Target, a cupin 2 barrel domain-containing protein from Fimbriimonas ginsengisoli (possibly one domain of it): MTLLVWRPSEGIAEHVNEEMDVLVVGFAGEGLISIDDENHSVNAGQAILIPKGSKRSILALDGGFSHLNVHQRRKRLMPGLGTDSWKNRVLP

Starting binder, an antibody Fv with heavy and light chains, each numbered sequentially: VH: QVQLQQSGPELVRPGASVKMSCKASGYDPRYSLIHWVKQRPGQALEWIGMILFLNGAKTLNQKFRGKATLNVDKSSNTAYMQLSSLTSEDSAVYYCARKKSGGFYWGQGTTLTVSS VL: DIQMTQSPASLSASVGETVTITCRASENIDNFLTWYQQKQGKSPQLLVYNADNLGEGVPSRFSGSGSGTQFSLKINSLQPEDFGGYFCQHNLFLPTTFGGGTKLEVK

Computed backbone of the complex, before any changes:
Amino acid sequence: MTLLVWRPSEGIAEHVNEEMDVLVVGFAGEGLISIDDENHSVNAGQAILIPKGSKRSILALDGGFSHLNVHQRRKRLMPGLGTDSWKNRVLP
Amino acid sequence: QVQLQQSGPELVRPGASVKMSCKASGYDPRYSLIHWVKQRPGQALEWIGMILFLNGAKTLNQKFRGKATLNVDKSSNTAYMQLSSLTSEDSAVYYCARKKSGGFYWGQGTTLTVSS
Amino acid sequence: DIQMTQSPASLSASVGETVTITCRASENIDNFLTWYQQKQGKSPQLLVYNADNLGEGVPSRFSGSGSGTQFSLKINSLQPEDFGGYFCQHNLFLPTTFGGGTKLEVK
């Protein structure tokens, strides 16, 4: 688990993680998260699952963005979850 | 003072296209989203989509795919929305809005009338 | 999509009365609920964000409450300028969606 606090304009440049899914949990501000060129707004109290192998970036918008990144191997940690049904979805 | 100034009212014929504008002033809009919303009397407001001034990154409500096109000109701090293939169902007040602290702050609206 | 059901659609009240308007979400939206006032012919104005936080410059006679799927906007001691339209919005998932509105009219 990694805590990240960004000022406006800061974030994580576009990249791919081939090894692990990442759950991004917002707790302050707003971030724009791009996943395979689809743009998602994540606010405080929201979460989004970024599947391994996807192209992703995180950009802090006005007001900054604070979030946690939780890395997991899907088959070991969540064997009963189908990733396609909620891939690229913001979660409560 | 923060302001979203929208273009004036439009009267157009069915089948035409229209382009309306939303100019941001009083803040640096680069890392802000502009949202677009449709308001018709007797119906709930409908979110059309959002666009980032910095690079034009956008998300469009699936209901408006093929109808609405969003663009920005960051050099003039102006967002644009084009509506195509107009019908009477497109007659509405269209707002642009900026999100801050969980809520929208709205421009004054652009009234579109589609009349034969 | 999350549907927002707002009630009542219209409401008559006198100056000085206390009124309550409600919104129900079709799914749990935690506190991602915003209230707006819209007078006829004008753009919406923010009243309450995140269910219970007053917007800047909003009179303290306005208050929001609720979480999950049930939310209320309460207006204590109505003033003449409070008559007009009110609607809610959820900001949890895209597309963000809006309640159908409540018209608050003078009795």
């Amino acid at each position: 688990m990694t805590l990240l606090v960004w000022r406006p304009s800061e974030g994580i440049a576009e990249h791919v993680n081939e090894e692990m899914d990442v759950l991004v949990v917002g707790f302050a501000g707003e971030g724009l998260i791009s996943i395979d060129d689809e743009n998602h707004s994540v606010n405080a109290g929201q979460a989004i699952l970024i599947p391994k192998g996807s192209k992703r970036s995180i950009l802090a918008l006005d007001g900054g963005f604070s979030h946690l990144n939780v890395h997991q191997r899907r088959k070991r940690l969540m064997p009963g979850l189908g990733t396609d049904s909620w891939k690229n979805r913001v979660l409560p | 003072q923060v302001q979203l100034q929208q273009s004036g009212p439009e009267l157009v014929r069915p089948g035409a296209s229209v382009k309306m504008s939303c100019k941001a002033s009083g803040y640096d809009p680069r890392y802000s989203l502009i949202h677009w919303v449709k308001q018709r009397p007797g119906q709930a407001l409908e979110w059309i989509g959002m666009i980032l001034f910095l690079n034009g990154a956008k998300t469009l409500n699936q209901k408006f795919r093929g109808k609405a096109t969003l663009n920005v000109d960051k050099s003039s701090n102006t967002a644009y929305m084009q509506l195509s293939s107009l019908t009477s169902e497109d007659s509405a007040v269209y707002y642009c809005a900026r999100k801050k602290s969980g809520g929208f702050y709205w421009g004054q609206g652009t009234t579109l009338t589609v009349s034969s | 999509d999350i549907q927002m059901t707002q009630s009542p659609a219209s409401l008559s009240a006198s100056v000085g009365e206390t009124v309550t308007i409600t919104c129900r979400a079709s799914e749990n939206i935690d506190n991602f609920l915003t209230w707006y006032q819209q007078k006829q012919g004008k753009s919406p104005q923010l009243l309450v964000y995140n269910a219970d936080n007053l917007g800047e410059g909003v009179p303290s006679r306005f208050s929001g409450s609720g979480s999950g799927t049930q939310f209320s906007l309460k207006i204590n001691s109505l003033q003449p300028e409070d008559f007009g339209g009110y609607f809610c919005q959820h900001n949890l998932f895209l597309p963000t969606t809006f309640g159908g509105g409540t018209k608050l009219e003078v009795k």

The site spans strands and loops of the target. Initially the heavy chain meets target strand residues Ser9, Glu30, Asn39, Asn43 and Leu59, along with the loop at Leu61 and Asp62. The light chain covers target Gly45, Gln46 and the C-terminal tail from Val90 to Pro92.

All structures and binding effects here are predictions from modeled interfaces, not measurements. Each mutant is built on the incumbent, the best design so far, and its substitutions are kept only if it takes over that place.

The first mutant is heavy p.Tyr27Ser + p.Ser32Ala. Tyr27 grazes target Asp62, and Ser32 hydrogen-bonds to it. Relative to the incumbent, predicted binding deteriorates. The mutant cannot be placed reliably on the target. Alanine has no hydroxyl to offer the carboxylate, which may matter, though the loss of the tyrosine ring could too.

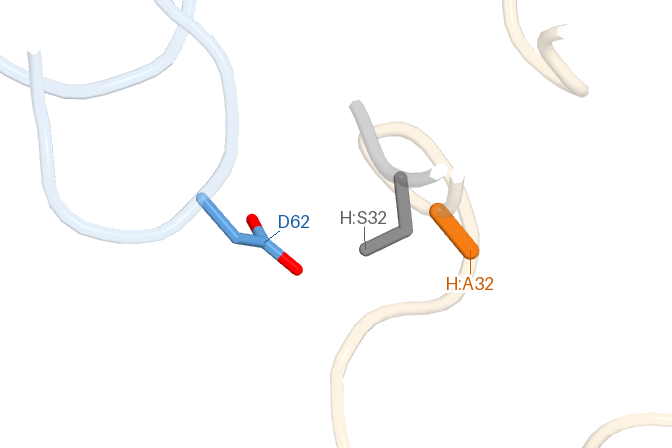
Heavy p.Ser32Ala near target Asp62, overlaid on the earlier pose, with the old side chain gray, the new one orange and the target blue. Dashes in these pictures mark polar contacts in a single prediction; the description keeps to bonds found in a majority of the models.

Heavy p.Tyr27Arg + light p.Phe32Asp replaces the same tyrosine and a ring that rests on target Gly45 and Gln46. For this binder, the pair is predicted to hinder binding. No dependable pose emerges. Burying a short, charged aspartate against these uncharged residues could be costly, but the arginine may share the blame.

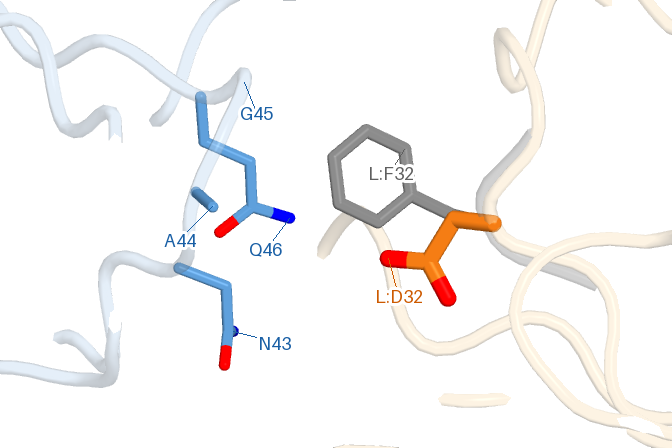
Light p.Phe32Asp overlaid on the earlier pose, beside target Asn43, Ala44, Gly45 and Gln46.

In heavy p.Tyr31Thr + p.Leu33Tyr + light p.Phe93Ile, all the original residues make contact. Tyr31 lies against target Ser9 and Leu59 and shares a backbone hydrogen bond with Asp62, Leu33 touches target Leu61, and Phe93 covers the tail. Modeling suggests that the binder loses affinity. Its placement becomes uncertain, and with several packing surfaces reshaped at once, no single cause can be identified.

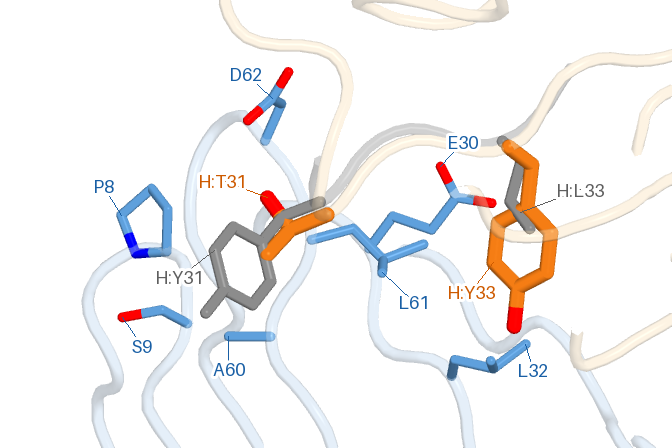
Heavy p.Tyr31Thr + p.Leu33Tyr overlaid on the earlier pose, with target Ser9, Leu32, Leu61 and Asp62.

Heavy p.Ala57Glu + p.Lys58Gln alters CDR-H2, where Ala57 brushes target Leu32 and Asn39, and Lys58 makes a backbone hydrogen bond to Asn39. The computed verdict is an impaired binder. There is no trustworthy pose to inspect. A backbone bond should tolerate a new side chain, so the glutamate's bulk or the shift toward negative charge may be responsible.

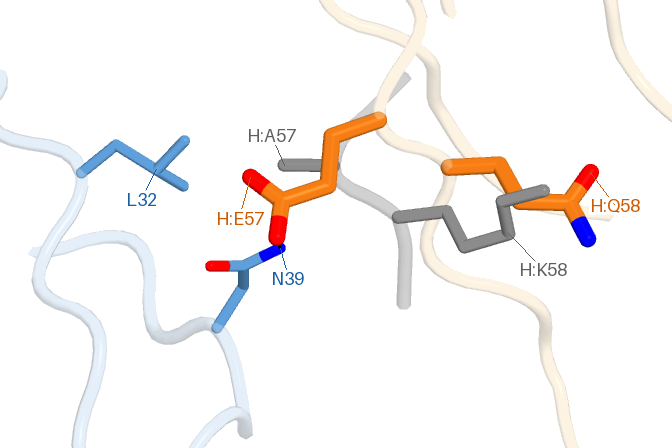
Heavy p.Ala57Glu + p.Lys58Gln near target Leu32 and Asn39.

Light p.Phe93Gly + p.Leu94Asn changes CDR-L3. Phe93 lies across target Val90, Leu91 and Pro92, while Leu94 has no consistent partner. This mutant is predicted to bind far better, and it becomes the incumbent. Gly93 only skims target Val90, and Asn94 skims Asn39 and His40. Light Leu92 now packs against target Val90 and Leu91, and light Glu27 gains a salt bridge to target Arg89. Light Leu92 gives up its backbone bond to Gln46, and heavy Tyr31 its packing on Leu59. Removing the ring may let the tail settle differently, although neither substitution is tested alone.

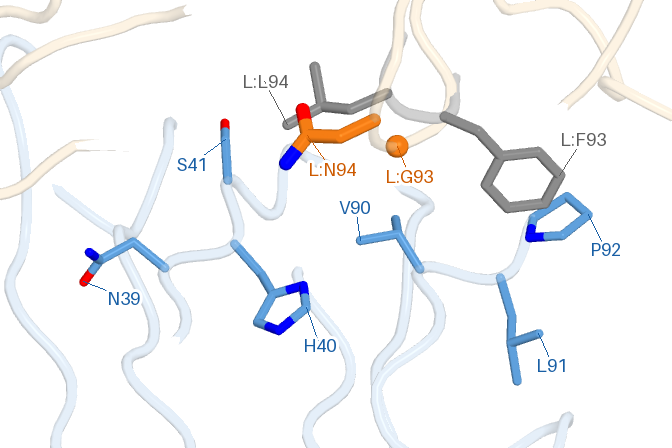
Light p.Phe93Gly + p.Leu94Asn with target Asn39, His40 and Val90 to Pro92.

Heavy p.Tyr31Trp + p.Ser32Lys + p.Ala57Val enlarges each residue. Tyr31 now sits against target Ser9 and Leu61, Ser32 bonds to Asp62, and Ala57 lightly touches Leu32 and Asn39. The target is expected to be bound far worse than by the incumbent. Yet Trp31 adds packing on target Asp62, Lys32 forms a salt bridge with it, and Val57 presses on Asn39. These contacts do not explain the drop.

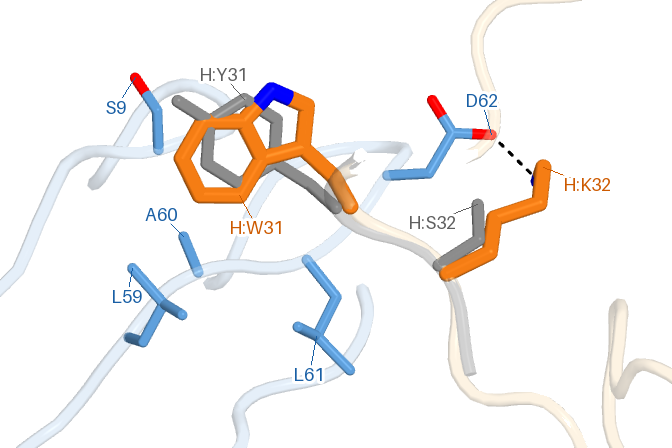
Heavy p.Tyr31Trp + p.Ser32Lys with target Ser9, Leu61 and Asp62.

Heavy p.Tyr31Leu + p.Lys58Val + light p.Leu92Ile involves that tyrosine, the lysine bonded to target Asn39, and the leucine packed against Gln46 and the tail. Predicted binding deteriorates sharply. Leu31 keeps the tyrosine's contacts and adds packing on target Pro8 and Asp62, Val58 keeps the backbone bond, and heavy Leu52 reaches Leu61. Ile92 makes a backbone bond to target Gln46 but packs only on Pro92. Branching close to the backbone may fit the tail poorly, though this substitution is not isolated.

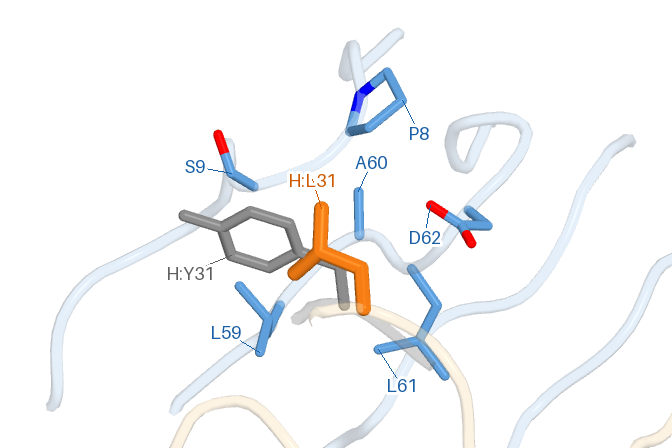
Heavy p.Tyr31Leu with target Pro8, Ser9, Leu61 and Asp62.

Heavy p.Tyr31Ser + p.Thr59Ile removes the ring beside target Ser9 and Leu61, and a threonine that hydrogen-bonds to the backbone of Asn39. The pair is predicted to hinder binding severely. The model finds no convincing arrangement. Serine offers little packing surface and isoleucine has no hydroxyl, so either could contribute.

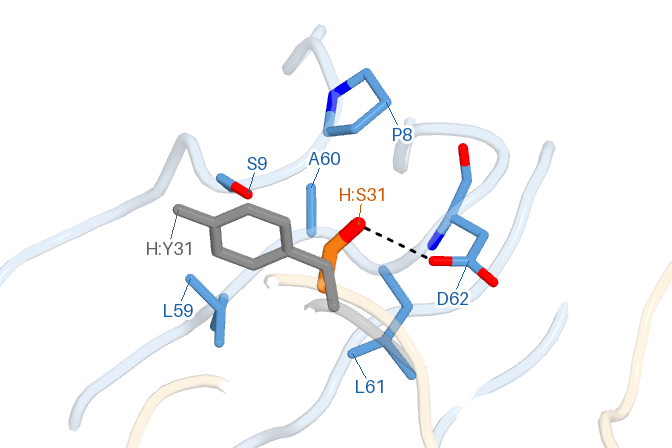
Heavy p.Tyr31Ser with target Ser9, Leu59, Leu61 and Asp62.

Heavy p.Leu52Trp + p.Leu54Val concerns a hydrophobic patch, where Leu52 rests on target Leu32 and Leu54 grazes Leu59. Modeling suggests a large loss of affinity. The pose is unresolved. Tryptophan may be too bulky for a space that suits leucine, but the valine's part is unknown.

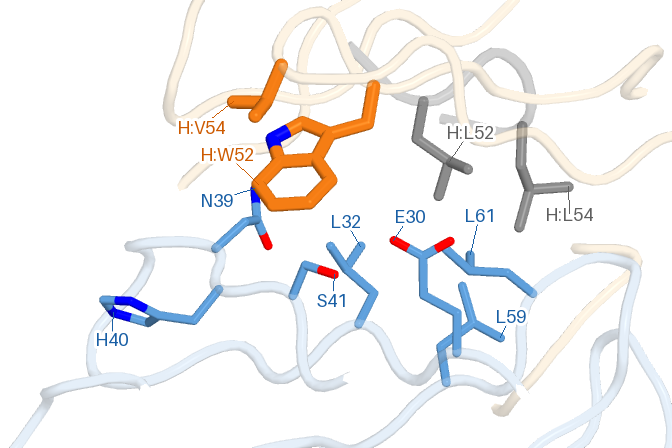
Heavy p.Leu52Trp + p.Leu54Val near target Leu32, Leu59 and Leu61.

In heavy p.Met50Ile + light p.Leu92Asp, the methionine skims target Leu32, Asn39 and Ser41, and the leucine lies against Gln46 and the tail. The computed verdict is a badly impaired binder. No reliable complex results. A carboxylate seems a poor partner for the nonpolar tail, though Ile50 may also be at fault.

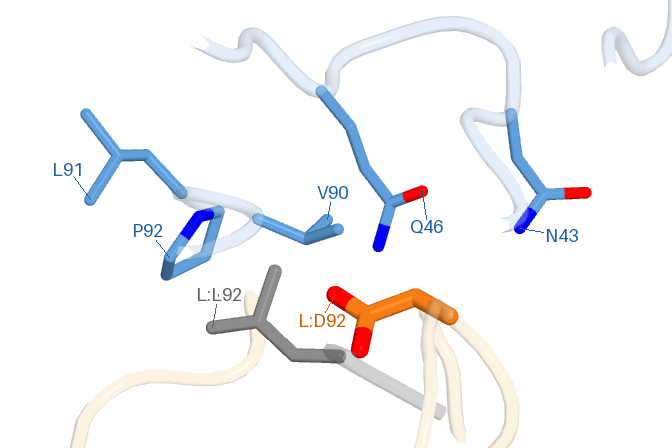
Light p.Leu92Asp with target Gln46, Val90, Leu91 and Pro92.

Heavy p.Leu52Val shortens the side chain resting on target Leu32. This mutant is predicted to bind worse. Val52 retains that contact, while heavy Met50 gains packing on target His40 and heavy Leu54 on Leu59. The contacts give no clear reason, but leucine's length may simply fill the space better.

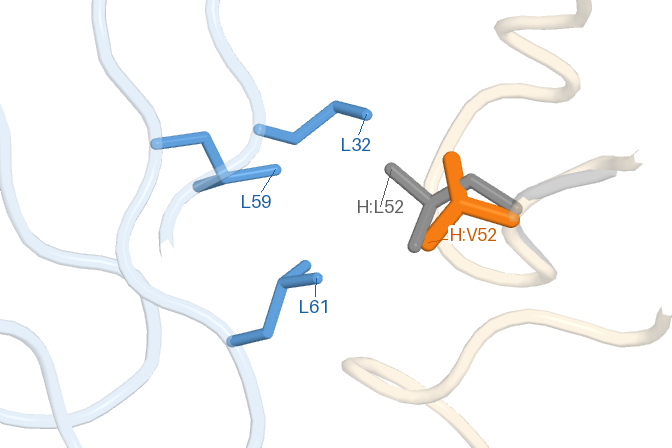
Heavy p.Leu52Val with target Leu32, Leu59 and Leu61.

Heavy p.Lys99Tyr + p.Gly103Ala modifies CDR-H3, where Lys99 forms a salt bridge with target Glu30 and Gly103 makes no lasting contact. The target is expected to be bound far worse than by the incumbent. Tyr99 packs and hydrogen-bonds with target Asn43, Ala103 finds no partner, and light Phe32 loses its packing on Pro92. The lost charge, the ring's bulk or a stiffer loop could each be involved.

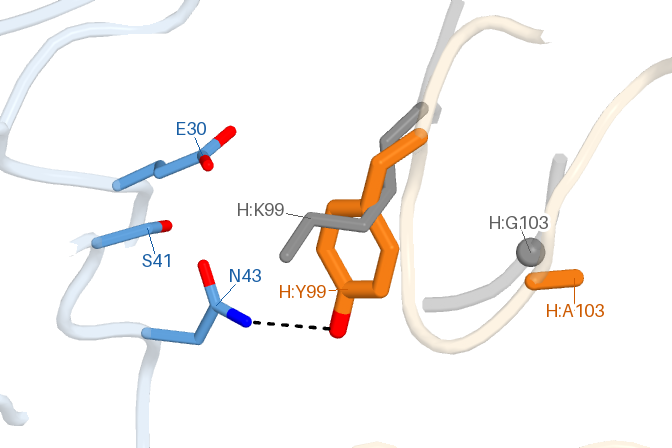
Heavy p.Lys99Tyr + p.Gly103Ala with target Glu30, Ser41 and Asn43.

Heavy p.Leu52Thr + light p.Glu27Asp + p.Asp30Gly changes the residues that respectively pack on target Leu32, pair with Arg89 and brush Pro92. Predicted binding deteriorates greatly. Asp27 keeps the salt bridge and Gly30 the glancing contact, but Thr52 hardly reaches target Leu32. Heavy Leu54 gains packing on target Leu59, while heavy Ser32 loses its bond to Asp62. A small, polar residue at heavy 52 is a plausible contributor, given that valine is already unfavorable there.

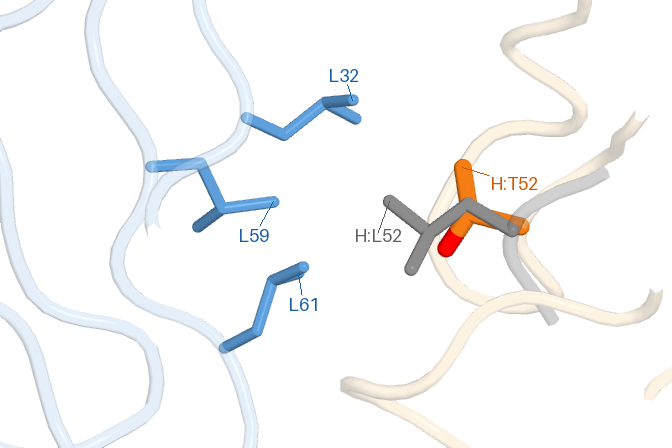
Heavy p.Leu52Thr with target Leu32, Leu59 and Leu61.

Heavy p.Leu33Ile reshapes a side chain that packs on target Leu32 and Leu61. The substitution is predicted to hinder binding. Ile33 packs only on Leu61, and neighboring heavy Ser32 loses its bond to target Asp62. Since the two residues are isomers, shape probably matters here beyond hydrophobicity.

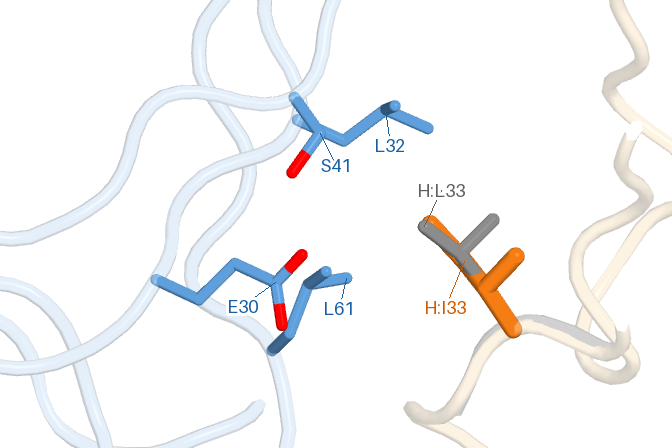
Heavy p.Leu33Ile with target Glu30, Leu32, Ser41 and Leu61.

Heavy p.Leu54Lys + light p.Ile29Val + p.Asp30Gly works at the rim. Leu54 grazes target Leu59, Ile29 has no regular partner, and Asp30 brushes Pro92. Modeling suggests that the binder gains affinity, making this the incumbent. Lys54 makes no steady contact, Val29 and Gly30 lightly touch target Pro92, and heavy Tyr31 regains its packing on Leu59. That packing may help, but the contacts change little and no one substitution can be credited. Gly30, for its part, also appears in a much poorer mutant.

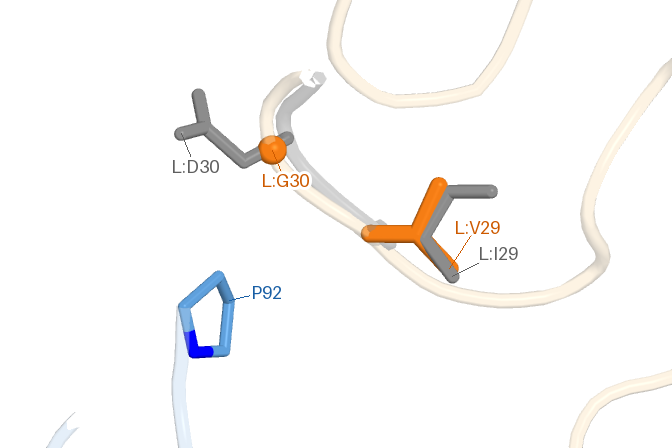
Light p.Asp30Gly + p.Ile29Val beside target Pro92.

Light p.Phe32Gln replaces the ring lying on target Ala44, Gly45, Gln46 and Pro92. The computed verdict is an improved binder, and it becomes the incumbent. Gln32 hydrogen-bonds to the backbone of target Ala44 and to Gln46, against which it also packs. Light Asn94 gains packing on target Arg89, while light Leu92 leaves Val90 and Leu91, and heavy Lys99 loses its salt bridge to Glu30. A long, neutral amide probably satisfies polar groups that the ring only covers, and it can donate hydrogen bonds where the earlier aspartate cannot.

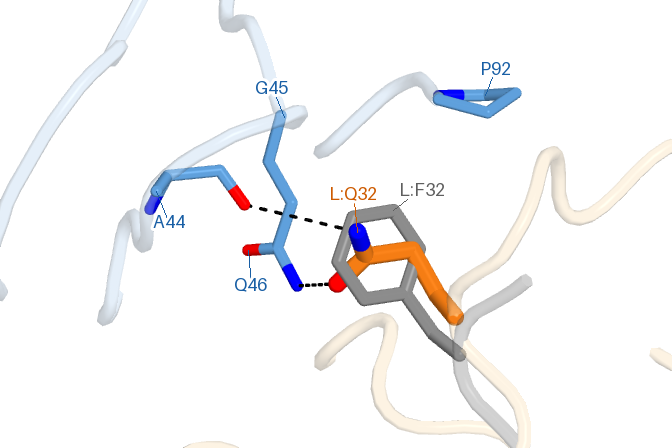
Light p.Phe32Gln with target Ala44, Gly45, Gln46 and Pro92.

Light p.Leu92Trp + p.Asn94Thr returns to CDR-L3. Leu92 packs on target Gln46 and Pro92, and Asn94 lies against Arg89 and Val90, bonding to the latter's backbone. This mutant is predicted to bind far worse. Trp92 covers more of the tail and heavy Lys99 bonds to target Asn43, but Thr94 loses contact. Also gone are light Glu27's bridge to target Arg89, light Gln32's bond to Ala44 and heavy Met50's packing on His40. The extra hydrophobic surface apparently cannot repay these losses.

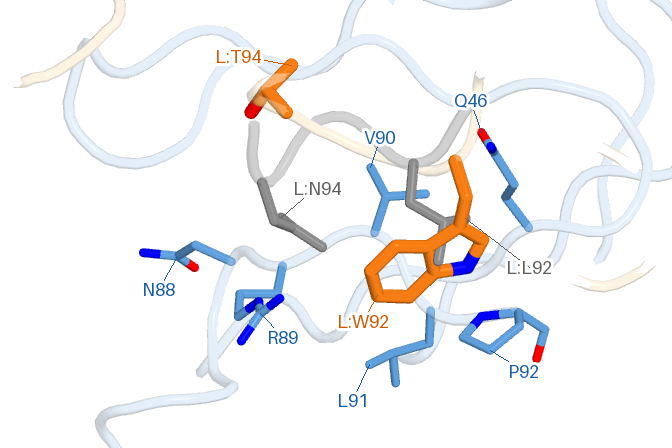
Light p.Leu92Trp + p.Asn94Thr with target Gln46 and Arg89 to Pro92.

The best design overall carries heavy p.Leu54Lys + light p.Ile29Val + p.Asp30Gly + p.Phe32Gln + p.Phe93Gly + p.Leu94Asn. It is predicted to bind far better than the start, with a confidently modeled interface.

Final binder: VH: QVQLQQSGPELVRPGASVKMSCKASGYDPRYSLIHWVKQRPGQALEWIGMILFKNGAKTLNQKFRGKATLNVDKSSNTAYMQLSSLTSEDSAVYYCARKKSGGFYWGQGTTLTVSS VL: DIQMTQSPASLSASVGETVTITCRASENVGNQLTWYQQKQGKSPQLLVYNADNLGEGVPSRFSGSGSGTQFSLKINSLQPEDFGGYFCQHNLGNPTTFGGGTKLEVK

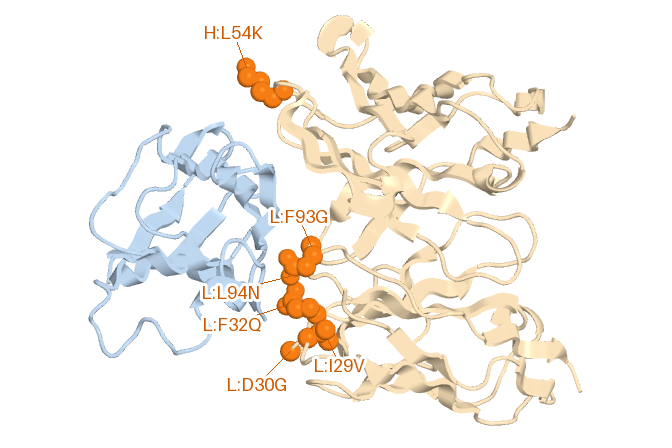
The final complex, with the target pale blue, the binder pale orange and side chains that differ from the start as orange spheres.

Against this target, the predictions favor a heavy chain that keeps its close fit. Leucines at 33 and 52 meet target Leu61 and Leu32, and even conservative replacements are predicted to bind worse. The best design also retains Tyr31 against target Ser9, Leu59 and Leu61, Met50 against His40 and Ser41, the hydroxyls of Ser32 and Thr59 at Asp62 and Asn39, and the backbone bond from Lys58 to Asn39. These are changed only in combinations, so their individual importance is less certain.

On the light chain, the predictions favor a neutral amide at 32 for target Ala44 and Gln46, leucine at 92 against Gln46 and Pro92, and glycine at 93 together with asparagine at 94 beside Arg89 and Val90. Glu27 supplies an acidic partner for Arg89. Aspartate at light 32 or 92, and tryptophan at light 92 or heavy 31 or 52, appear only in poorer combinations and seem best avoided. Well-matched shape and hydrogen bonds look more valuable here than added bulk or contact alone.